# A nanobody on the helical face of a cyanobacterial nucleotidyltransferase

A lone tyrosine is the only aromatic residue at this site on a nucleotidyltransferase from Cyanobacteriota. The rest of the site is largely helical, mixing aliphatic side chains with acidic ones. The binder is a nanobody of 126 residues.

Target sequence: MSSRTWKLRVRDILIAIESIRQRTSGLTYEAFSKNETLVDSILYKYVVIGEAARQIPEEIQKLAPDVPWRLMNDIRNVIAHEYFQVRLDIVWQGIHEELPLLVEPLQHLLESEAED

Starting nanobody: EVQLQASGGGLVQAGGSLRLSCAASGRLSRFRADAWFRQAPGKEREFVTAIAWRGGRTSYTDSVKGRFTISRDNAKNTVYLEMNSLKPEDTAVYYCATGQSFFGLPVDPENYYYYWGQGTQVTVSS

A model of the two together, with the target as the first chain:
Amino acid sequence: MSSRTWKLRVRDILIAIESIRQRTSGLTYEAFSKNETLVDSILYKYVVIGEAARQIPEEIQKLAPDVPWRLMNDIRNVIAHEYFQVRLDIVWQGIHEELPLLVEPLQHLLESEAED
Amino acid sequence: EVQLQASGGGLVQAGGSLRLSCAASGRLSRFRADAWFRQAPGKEREFVTAIAWRGGRTSYTDSVKGRFTISRDNAKNTVYLEMNSLKPEDTAVYYCATGQSFFGLPVDPENYYYYWGQGTQVTVSS
Repeated sequence: MSSRTWKLRVRDILIAIESIRQRTSGLTYEAFSKNETLVDSILYKYVVIGEAARQIPEEIQKLAPDVPWRLMNDIRNVIAHEYFQVRLDIVWQGIHEELPLLVEPLQHLLESEAED
Repeated sequence: EVQLQASGGGLVQAGGSLRLSCAASGRLSRFRADAWFRQAPGKEREFVTAIAWRGGRTSYTDSVKGRFTISRDNAKNTVYLEMNSLKPEDTAVYYCATGQSFFGLPVDPENYYYYWGQGTQVTVSS
């Protein structure tokens, strides 16, 4: 049970990343930034990503050291302090430049440990 | 493991300029950020500036904005701090550090930087 729990959390991250990609596909930054409902839904997915990352044991996180685990663990606090003032351009940059880079190392993490 | 070598400090008169260098070796994350921190005598170490690997976004503490510029040379795996219009209150040991960025953001908190150089002394006389 415990070994499958962290794999479920990794899959939760991957699903959230794909949901963000689908919800922002084909949009400009202007269209994104003016759609408050979309922005809120994307930020909820960032919170999901952060919470799932927090539930992955440090020993497992060390198997993918390229992933920024400490920052992901803090994502709710980062969003709460930064987002509502000026940071939609940074959220947009993260969607297109950072989240896709997480996919390969997280998929590799699921494949490299055979406890299932 | 990453090893960092900071250099370029020295003595300079107020209003002068210095360029610090920080050469990195070892295996580096594609979520990398590089930063400069400084510690004056009797004070806690403070954030000065950082640059993110992706996107090249920079952040500066208010007291150095307009005077200091962080840059990097990817081919040399080296980060620079150009310091202009130096003031006596800039006197400190300057540390380079490497850690991780998120959302292409250079982050200020020390605990996101895992590797640190030995520091280089900058002294600004009046």

Every structure and effect described here is computed by a predictive model, and none is measured. Residues are numbered sequentially along each chain, without an antibody numbering scheme. Substitutions always belong to the binder, and each candidate is built on the best design so far.

## The CDR3 tip and the helices around target Tyr46

The first candidate is S29G+F31R+F103I+Y112R. In CDR1, binder Ser29 hydrogen-bonds to target Asp66, and Phe31 lies against target Asp66, Pro68, Glu98, Leu101 and Leu102. In CDR3, Phe103 touches target Tyr46, Ile75 and Gly94, while Tyr112 meets target Arg70, Leu71 and Asp74. Honestly, this mutant looks like a step backward in predicted binding. The model cannot place it reliably. Arginine may be unwelcome beside the target's leucines or its Arg70, but the four effects cannot be separated.

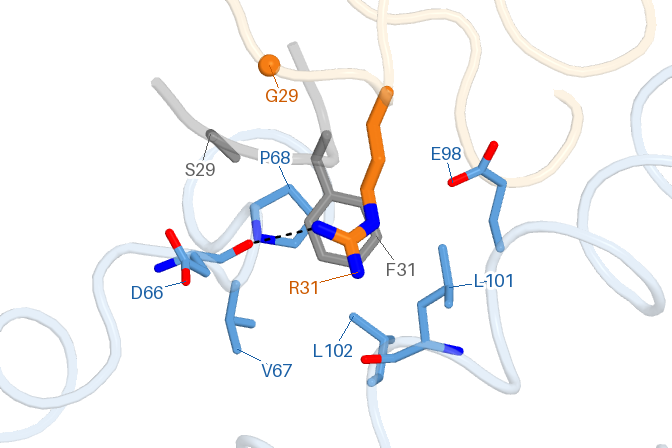
F31R and S29G near target Asp66, Pro68 and Leu101, with old side chains gray, new ones orange and target residues blue. Only one of the repeated predictions is pictured each time, with dashes for its possible hydrogen bonds; the text counts only contacts that most of the models share.

F103L alone changes the binder ring that touches target Tyr46, Ile75 and Gly94. From what the model says, it likely enhances binding, and it is carried forward. Leu103 keeps Tyr46, trades the other two for target Val78, and makes a backbone hydrogen bond to target Glu98. Elsewhere, binder Gln100 bonds to the backbone of target Asp66, and binder Val107 reaches target Leu71. Leucine's flexible, nonpolar shape probably lets the loop settle better.

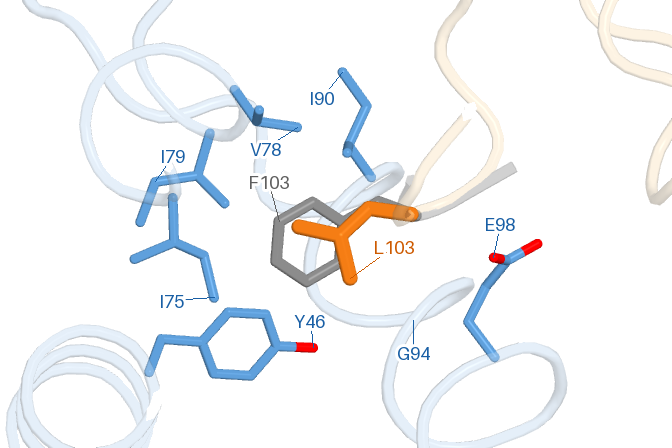
F103L among target Tyr46, Ile75, Val78 and Glu98.

R30N+S101G+G104R changes three lightly engaged binder residues. Arg30 grazes target Leu101, Glu104 and Pro105, Ser101 brushes target Pro68, Leu71 and Glu98, and Gly104 skims target Gln93 and Glu98. Carrying these, the binder forms a predicted interaction far weaker than that of the best design so far. No dependable pose emerges, and such faint starting contacts do not explain the drop.

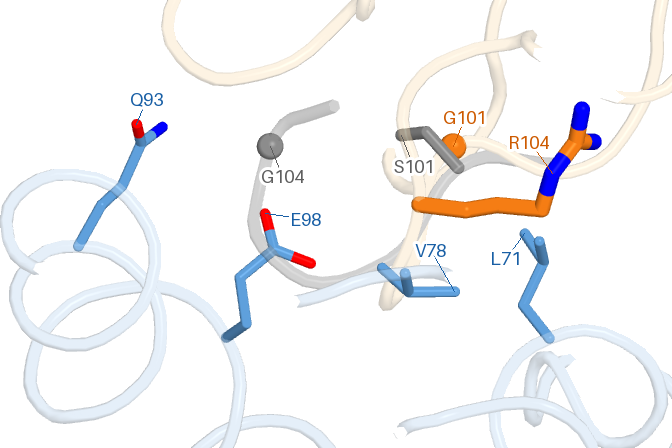
G104R and S101G overlaid on the earlier design's pose, near target Leu71, Val78 and Glu98.

G55A+G104R+Y112S also alters binder Gly104. Gly55, in CDR2, only grazes target Gln93 and Glu97, while Tyr112 rests on target Arg70 and Leu71 and hydrogen-bonds to Asp74. Compared with the best design so far, this candidate shows a gain in predicted affinity, and all three substitutions stay.

Binder Ala55 now sits against target Gln93 and Glu97, with a backbone hydrogen bond to Gln93. Arg104 reaches target Val78, and Arg30 settles on target Leu101 and Pro105. These gains may outweigh the losses, which include Ser112 keeping only a faint touch on target Leu71. G104R is evidently tolerable in this company, so the previous drop probably involves R30N or S101G.

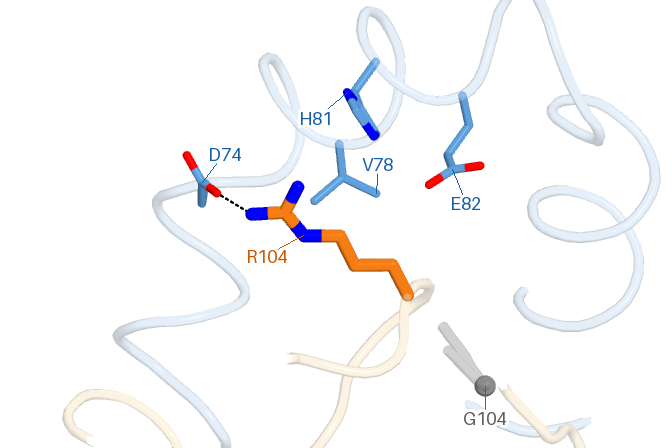
G104R near target Val78 and Glu82, with the old binder overlaid on the new pose.

## CDR1, CDR2 and the patch around target Leu101

In R30I+F31W+R57L+S112T, binder Arg30 starts on target Leu101 and Pro105, salt-bridged to Glu104, and Phe31 covers target Pro68, Leu101 and Leu102. Arg57 bonds to target Gln93 and pairs with Glu98, while Ser112 grazes target Leu71. A quick pass through the model suggests that the set badly hurts binding. Its placement is uncertain. Removing two salt bridges is a plausible cause, and tryptophan may be too bulky.

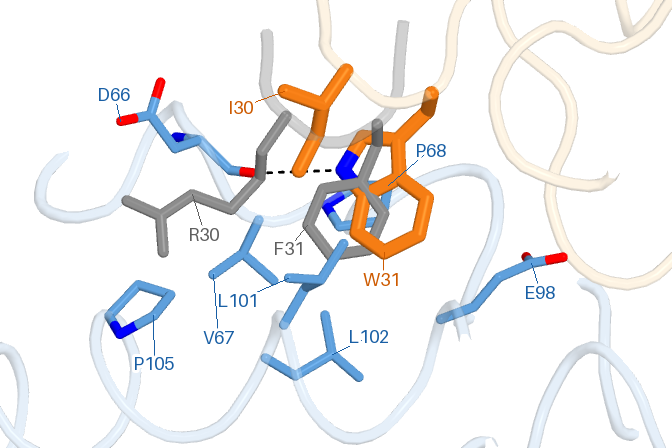
F31W and R30I beside target Pro68, Leu101, Leu102 and Pro105.

F31G+R54V+R57F+S101N replaces binder Phe31 and Arg57 again, along with Arg54, which leans on target Leu101, and Ser101, which skims target Leu71 and Glu98. This mutant looks like a long step backward in predicted binding, with no trustworthy pose. Glycine presumably leaves the nonpolar patch uncovered, and phenylalanine cannot reproduce the polar bonds of Arg57.

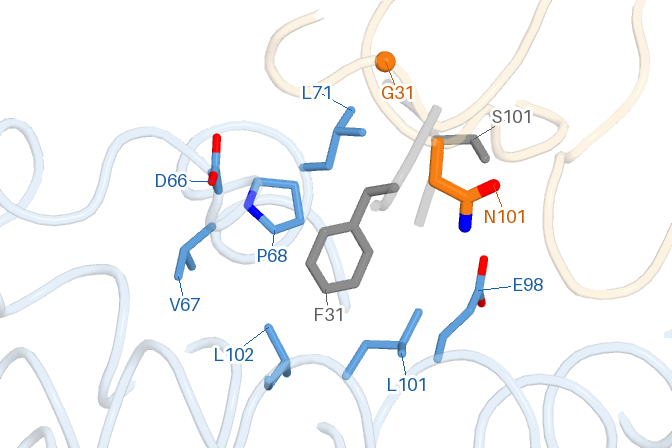
F31G and S101N overlaid on the earlier design's pose, near target Pro68, Glu98 and Leu101.

F31A+R54Y+R104F changes two binder residues that share target Leu101, Phe31 and Arg54, plus Arg104 on target Val78. By the model's account, it likely diminishes binding sharply. No clear arrangement is found. Alanine may be too short for the patch, and losing two positive charges may matter on this acidic surface.

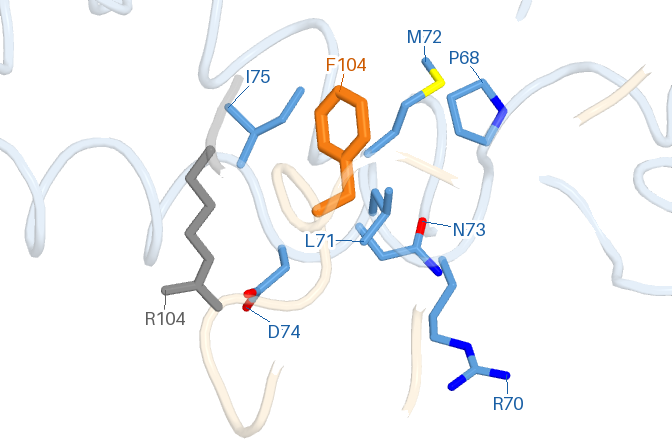
R104F overlaid on the earlier design's pose, near target Arg70, Leu71, Asp74 and Ile75.

## CDR3 between target Pro68 and Ile90

R54S+Q100F+L103N+R104N removes the same two binder arginines from target Leu101 and Val78. It also changes Gln100, which lies on target Pro68 and bonds to the Asp66 backbone, and Leu103, which touches target Tyr46, Val78 and Ile90 and bonds to Glu98. The resulting interaction is predicted to be far weaker than that of the best design so far, and its geometry is unresolved. Asparagine probably suits the nonpolar surroundings of position 103 poorly, while phenylalanine has no side-chain hydrogen bond to offer.

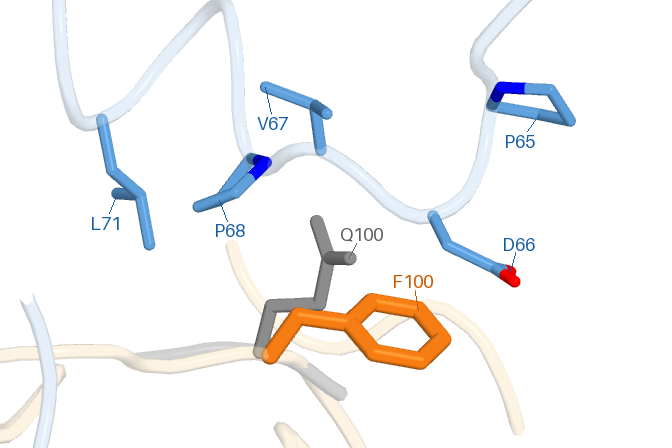
Q100F overlaid on the earlier design's pose, beside target Pro65, Asp66 and Pro68.

R54D+S101P+L103S revisits binder Arg54 on target Leu101, Ser101 near target Leu71 and Glu98, and Leu103 against target Tyr46. Next to the best design so far, it shows a large loss of predicted affinity. The model settles on no pose. Aspartate near an acidic helix, proline in the loop and serine among nonpolar neighbours could each contribute.

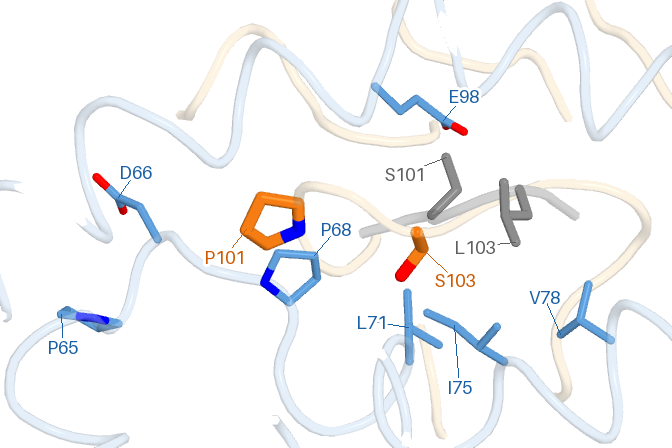
L103S and S101P overlaid on the earlier design's pose, near target Leu71, Ile75, Val78 and Glu98.

F31K+L103V alters two nonpolar binder contacts, Phe31 on target Pro68, Leu101 and Leu102, and Leu103 on target Tyr46, Val78 and Ile90. On a quick pass, the pair seems to hurt modelled binding severely, leaving no credible pose. Lysine brings charge to a greasy patch and valine has less reach than leucine, so either might be responsible.

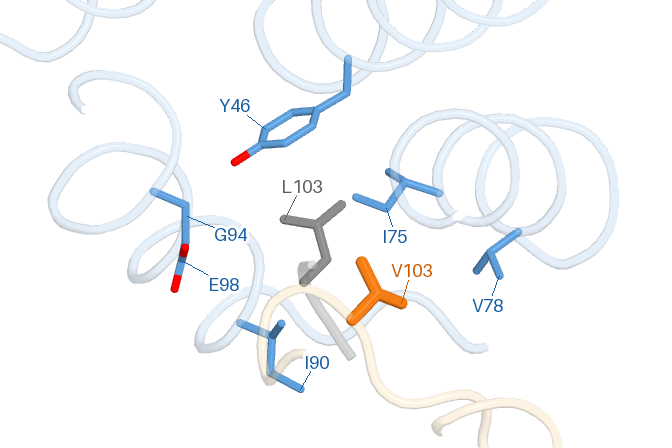
L103V among target Tyr46, Ile75, Val78 and Ile90.

L103P alone changes that binder leucine, whose backbone hydrogen-bonds to target Glu98. Honestly, it looks like a major step backward in predicted binding. No reliable complex results, and here one substitution is enough. Proline is shorter, constrains the loop and lacks a backbone NH, so it probably forfeits both the packing and the hydrogen bond.

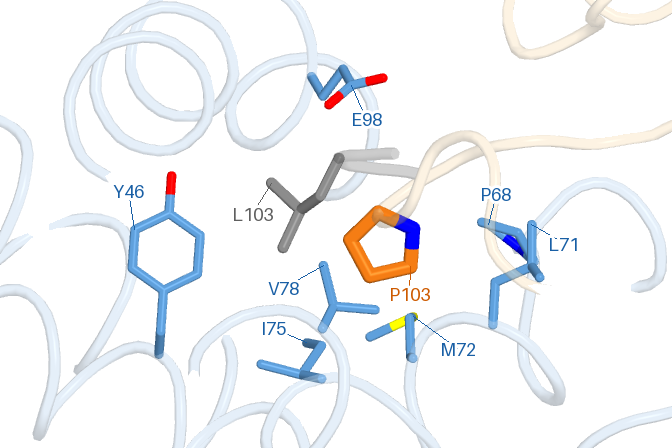
L103P overlaid on the earlier design's pose, near target Tyr46, Ile75, Val78 and Glu98.

## The rim at target Arg70, Asp66 and Glu98

S101Y+S112D replaces two binder serines. Both just brush target Leu71, and Ser101 also skims target Glu98. The model says the pair likely enhances binding, and both are kept. Tyr101 rests on target Glu98, and Asp112 forms a salt bridge with target Arg70. Binder Phe31 also regains Glu98, and Gln100 bonds to the backbone of target Pro65. Turning two marginal positions into real contacts likely explains the gain, though neither is tested alone.

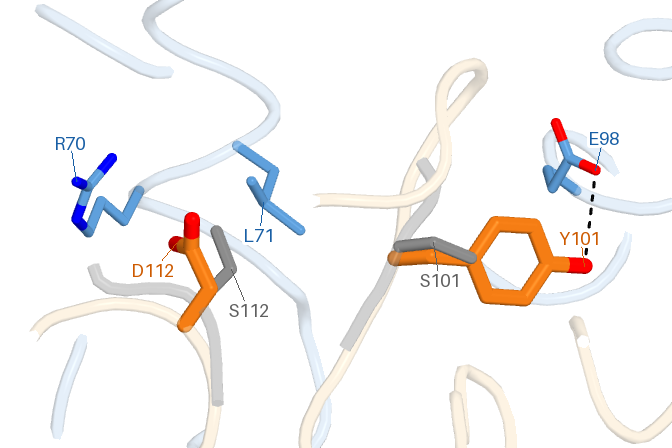
S101Y and S112D with target Arg70, Leu71 and Glu98.

F31M+R57S changes binder Phe31, now on target Pro68, Glu98, Leu101 and Leu102, and Arg57, now resting on target Gln93. Carrying both, the binder forms a much weaker predicted interaction than the best design so far. Met31 keeps all those partners except Glu98, and Ser57 has no lasting contact. Binder Arg30 leaves target Leu101, and Leu103 loses its hydrogen bond to target Glu98, though it now lies against that residue. Binder Phe102 gains target Leu99. The lost bond and the absent arginine may be the main costs.

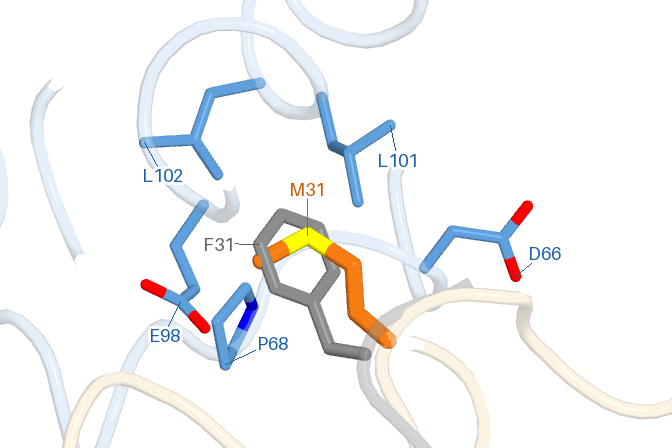
F31M beside target Pro68, Glu98, Leu101 and Leu102.

S29D+R57G+Y101F+L103G replaces binder Ser29, hydrogen-bonded to target Asp66, Arg57 on target Gln93, Tyr101 on target Glu98, and Leu103 on target Tyr46, Val78 and Ile90. Against the best design so far, it shows a steep loss of computed affinity and cannot be positioned with confidence. The glycines remove two contacting side chains, and Asp29 may repel target Asp66.

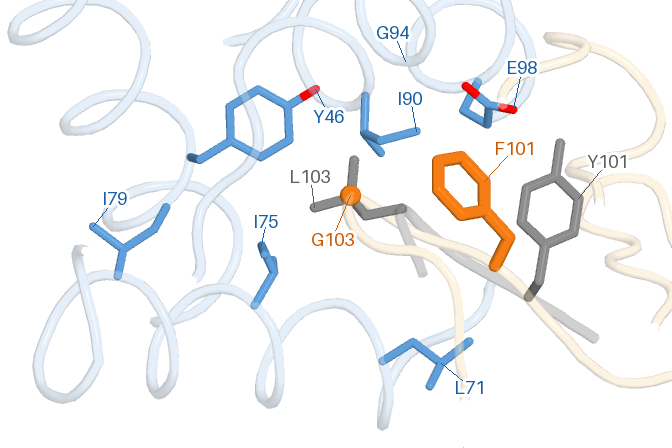
L103G and Y101F near target Tyr46, Ile75, Ile90 and Glu98.

S29F+F31L+A55T+D112Y changes binder Ser29 at target Asp66 and Phe31 on the target Leu101 patch. It also replaces Ala55, now only grazing target Glu97, and Asp112, paired with target Arg70. A quick pass suggests that the set helps modelled binding, and it is kept.

Binder Phe29 only brushes target Pro65 and Asp66, while Leu31 holds target Pro68, Glu98 and Leu101. Thr55 sits against target Glu97, and the restored Tyr112 again lies on target Arg70 and Leu71 and bonds to Asp74. Binder Phe102 adds target Tyr46 and Leu99. This broader packing may outweigh the lost salt bridge and other lapsed contacts, but no single substitution can be credited.

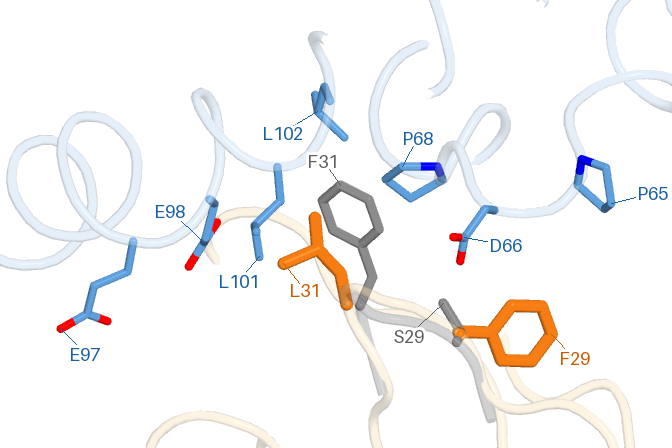
F31L and S29F near target Pro65, Asp66, Pro68 and Leu101.

## The whole interface

That candidate is the best overall, differing from the start by S29F+F31L+G55T+S101Y+F103L+G104R. Its predicted binding is far better than the starting design's, with moderate confidence in the modelled interface.

Final nanobody: EVQLQASGGGLVQAGGSLRLSCAASGRLFRLRADAWFRQAPGKEREFVTAIAWRTGRTSYTDSVKGRFTISRDNAKNTVYLEMNSLKPEDTAVYYCATGQYFLRLPVDPENYYYYWGQGTQVTVSS

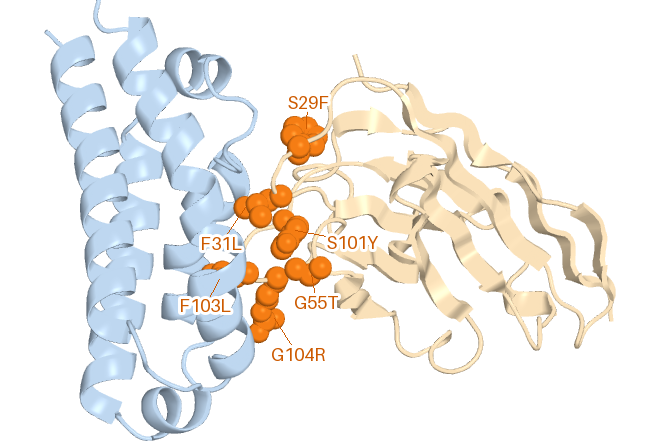
The final complex, with the target pale blue, the binder pale orange and side chains that differ from the start as orange spheres.

The predictions favor a nonpolar CDR3 tip. Binder Phe102, never varied, spreads across target Tyr46, Pro68, Leu71, Met72, Ile75, Glu98, Leu99 and Leu102. Beside it, position 103 does best with leucine, which touches target Tyr46, Ile75 and Ile90 and offers its backbone to Glu98. Binder position 31 appears to want leucine or phenylalanine over target Pro68 and Leu101.

Around this core, the predictions favor long, positive or hydrogen-bonding side chains. Binder Arg30 pairs with target Asp66 and Glu104, Arg104 pairs with target Glu82, Arg54 lies on target Leu101, Arg57 bonds to target Gln93, and Gln100 holds the backbone of target Pro65 and Asp66. Binder Thr55 and Tyr101 cover target Glu97 and Glu98. Position 112 is more permissive, with tyrosine, serine and aspartate each appearing in an improved candidate.

Proline at binder position 103 is the clearest thing to avoid. The predictions also disfavor small or polar residues there, tiny, charged or oversized ones at 31, and replacing the arginines at 30, 54 or 57, although these warnings all rest on substitutions made in combination.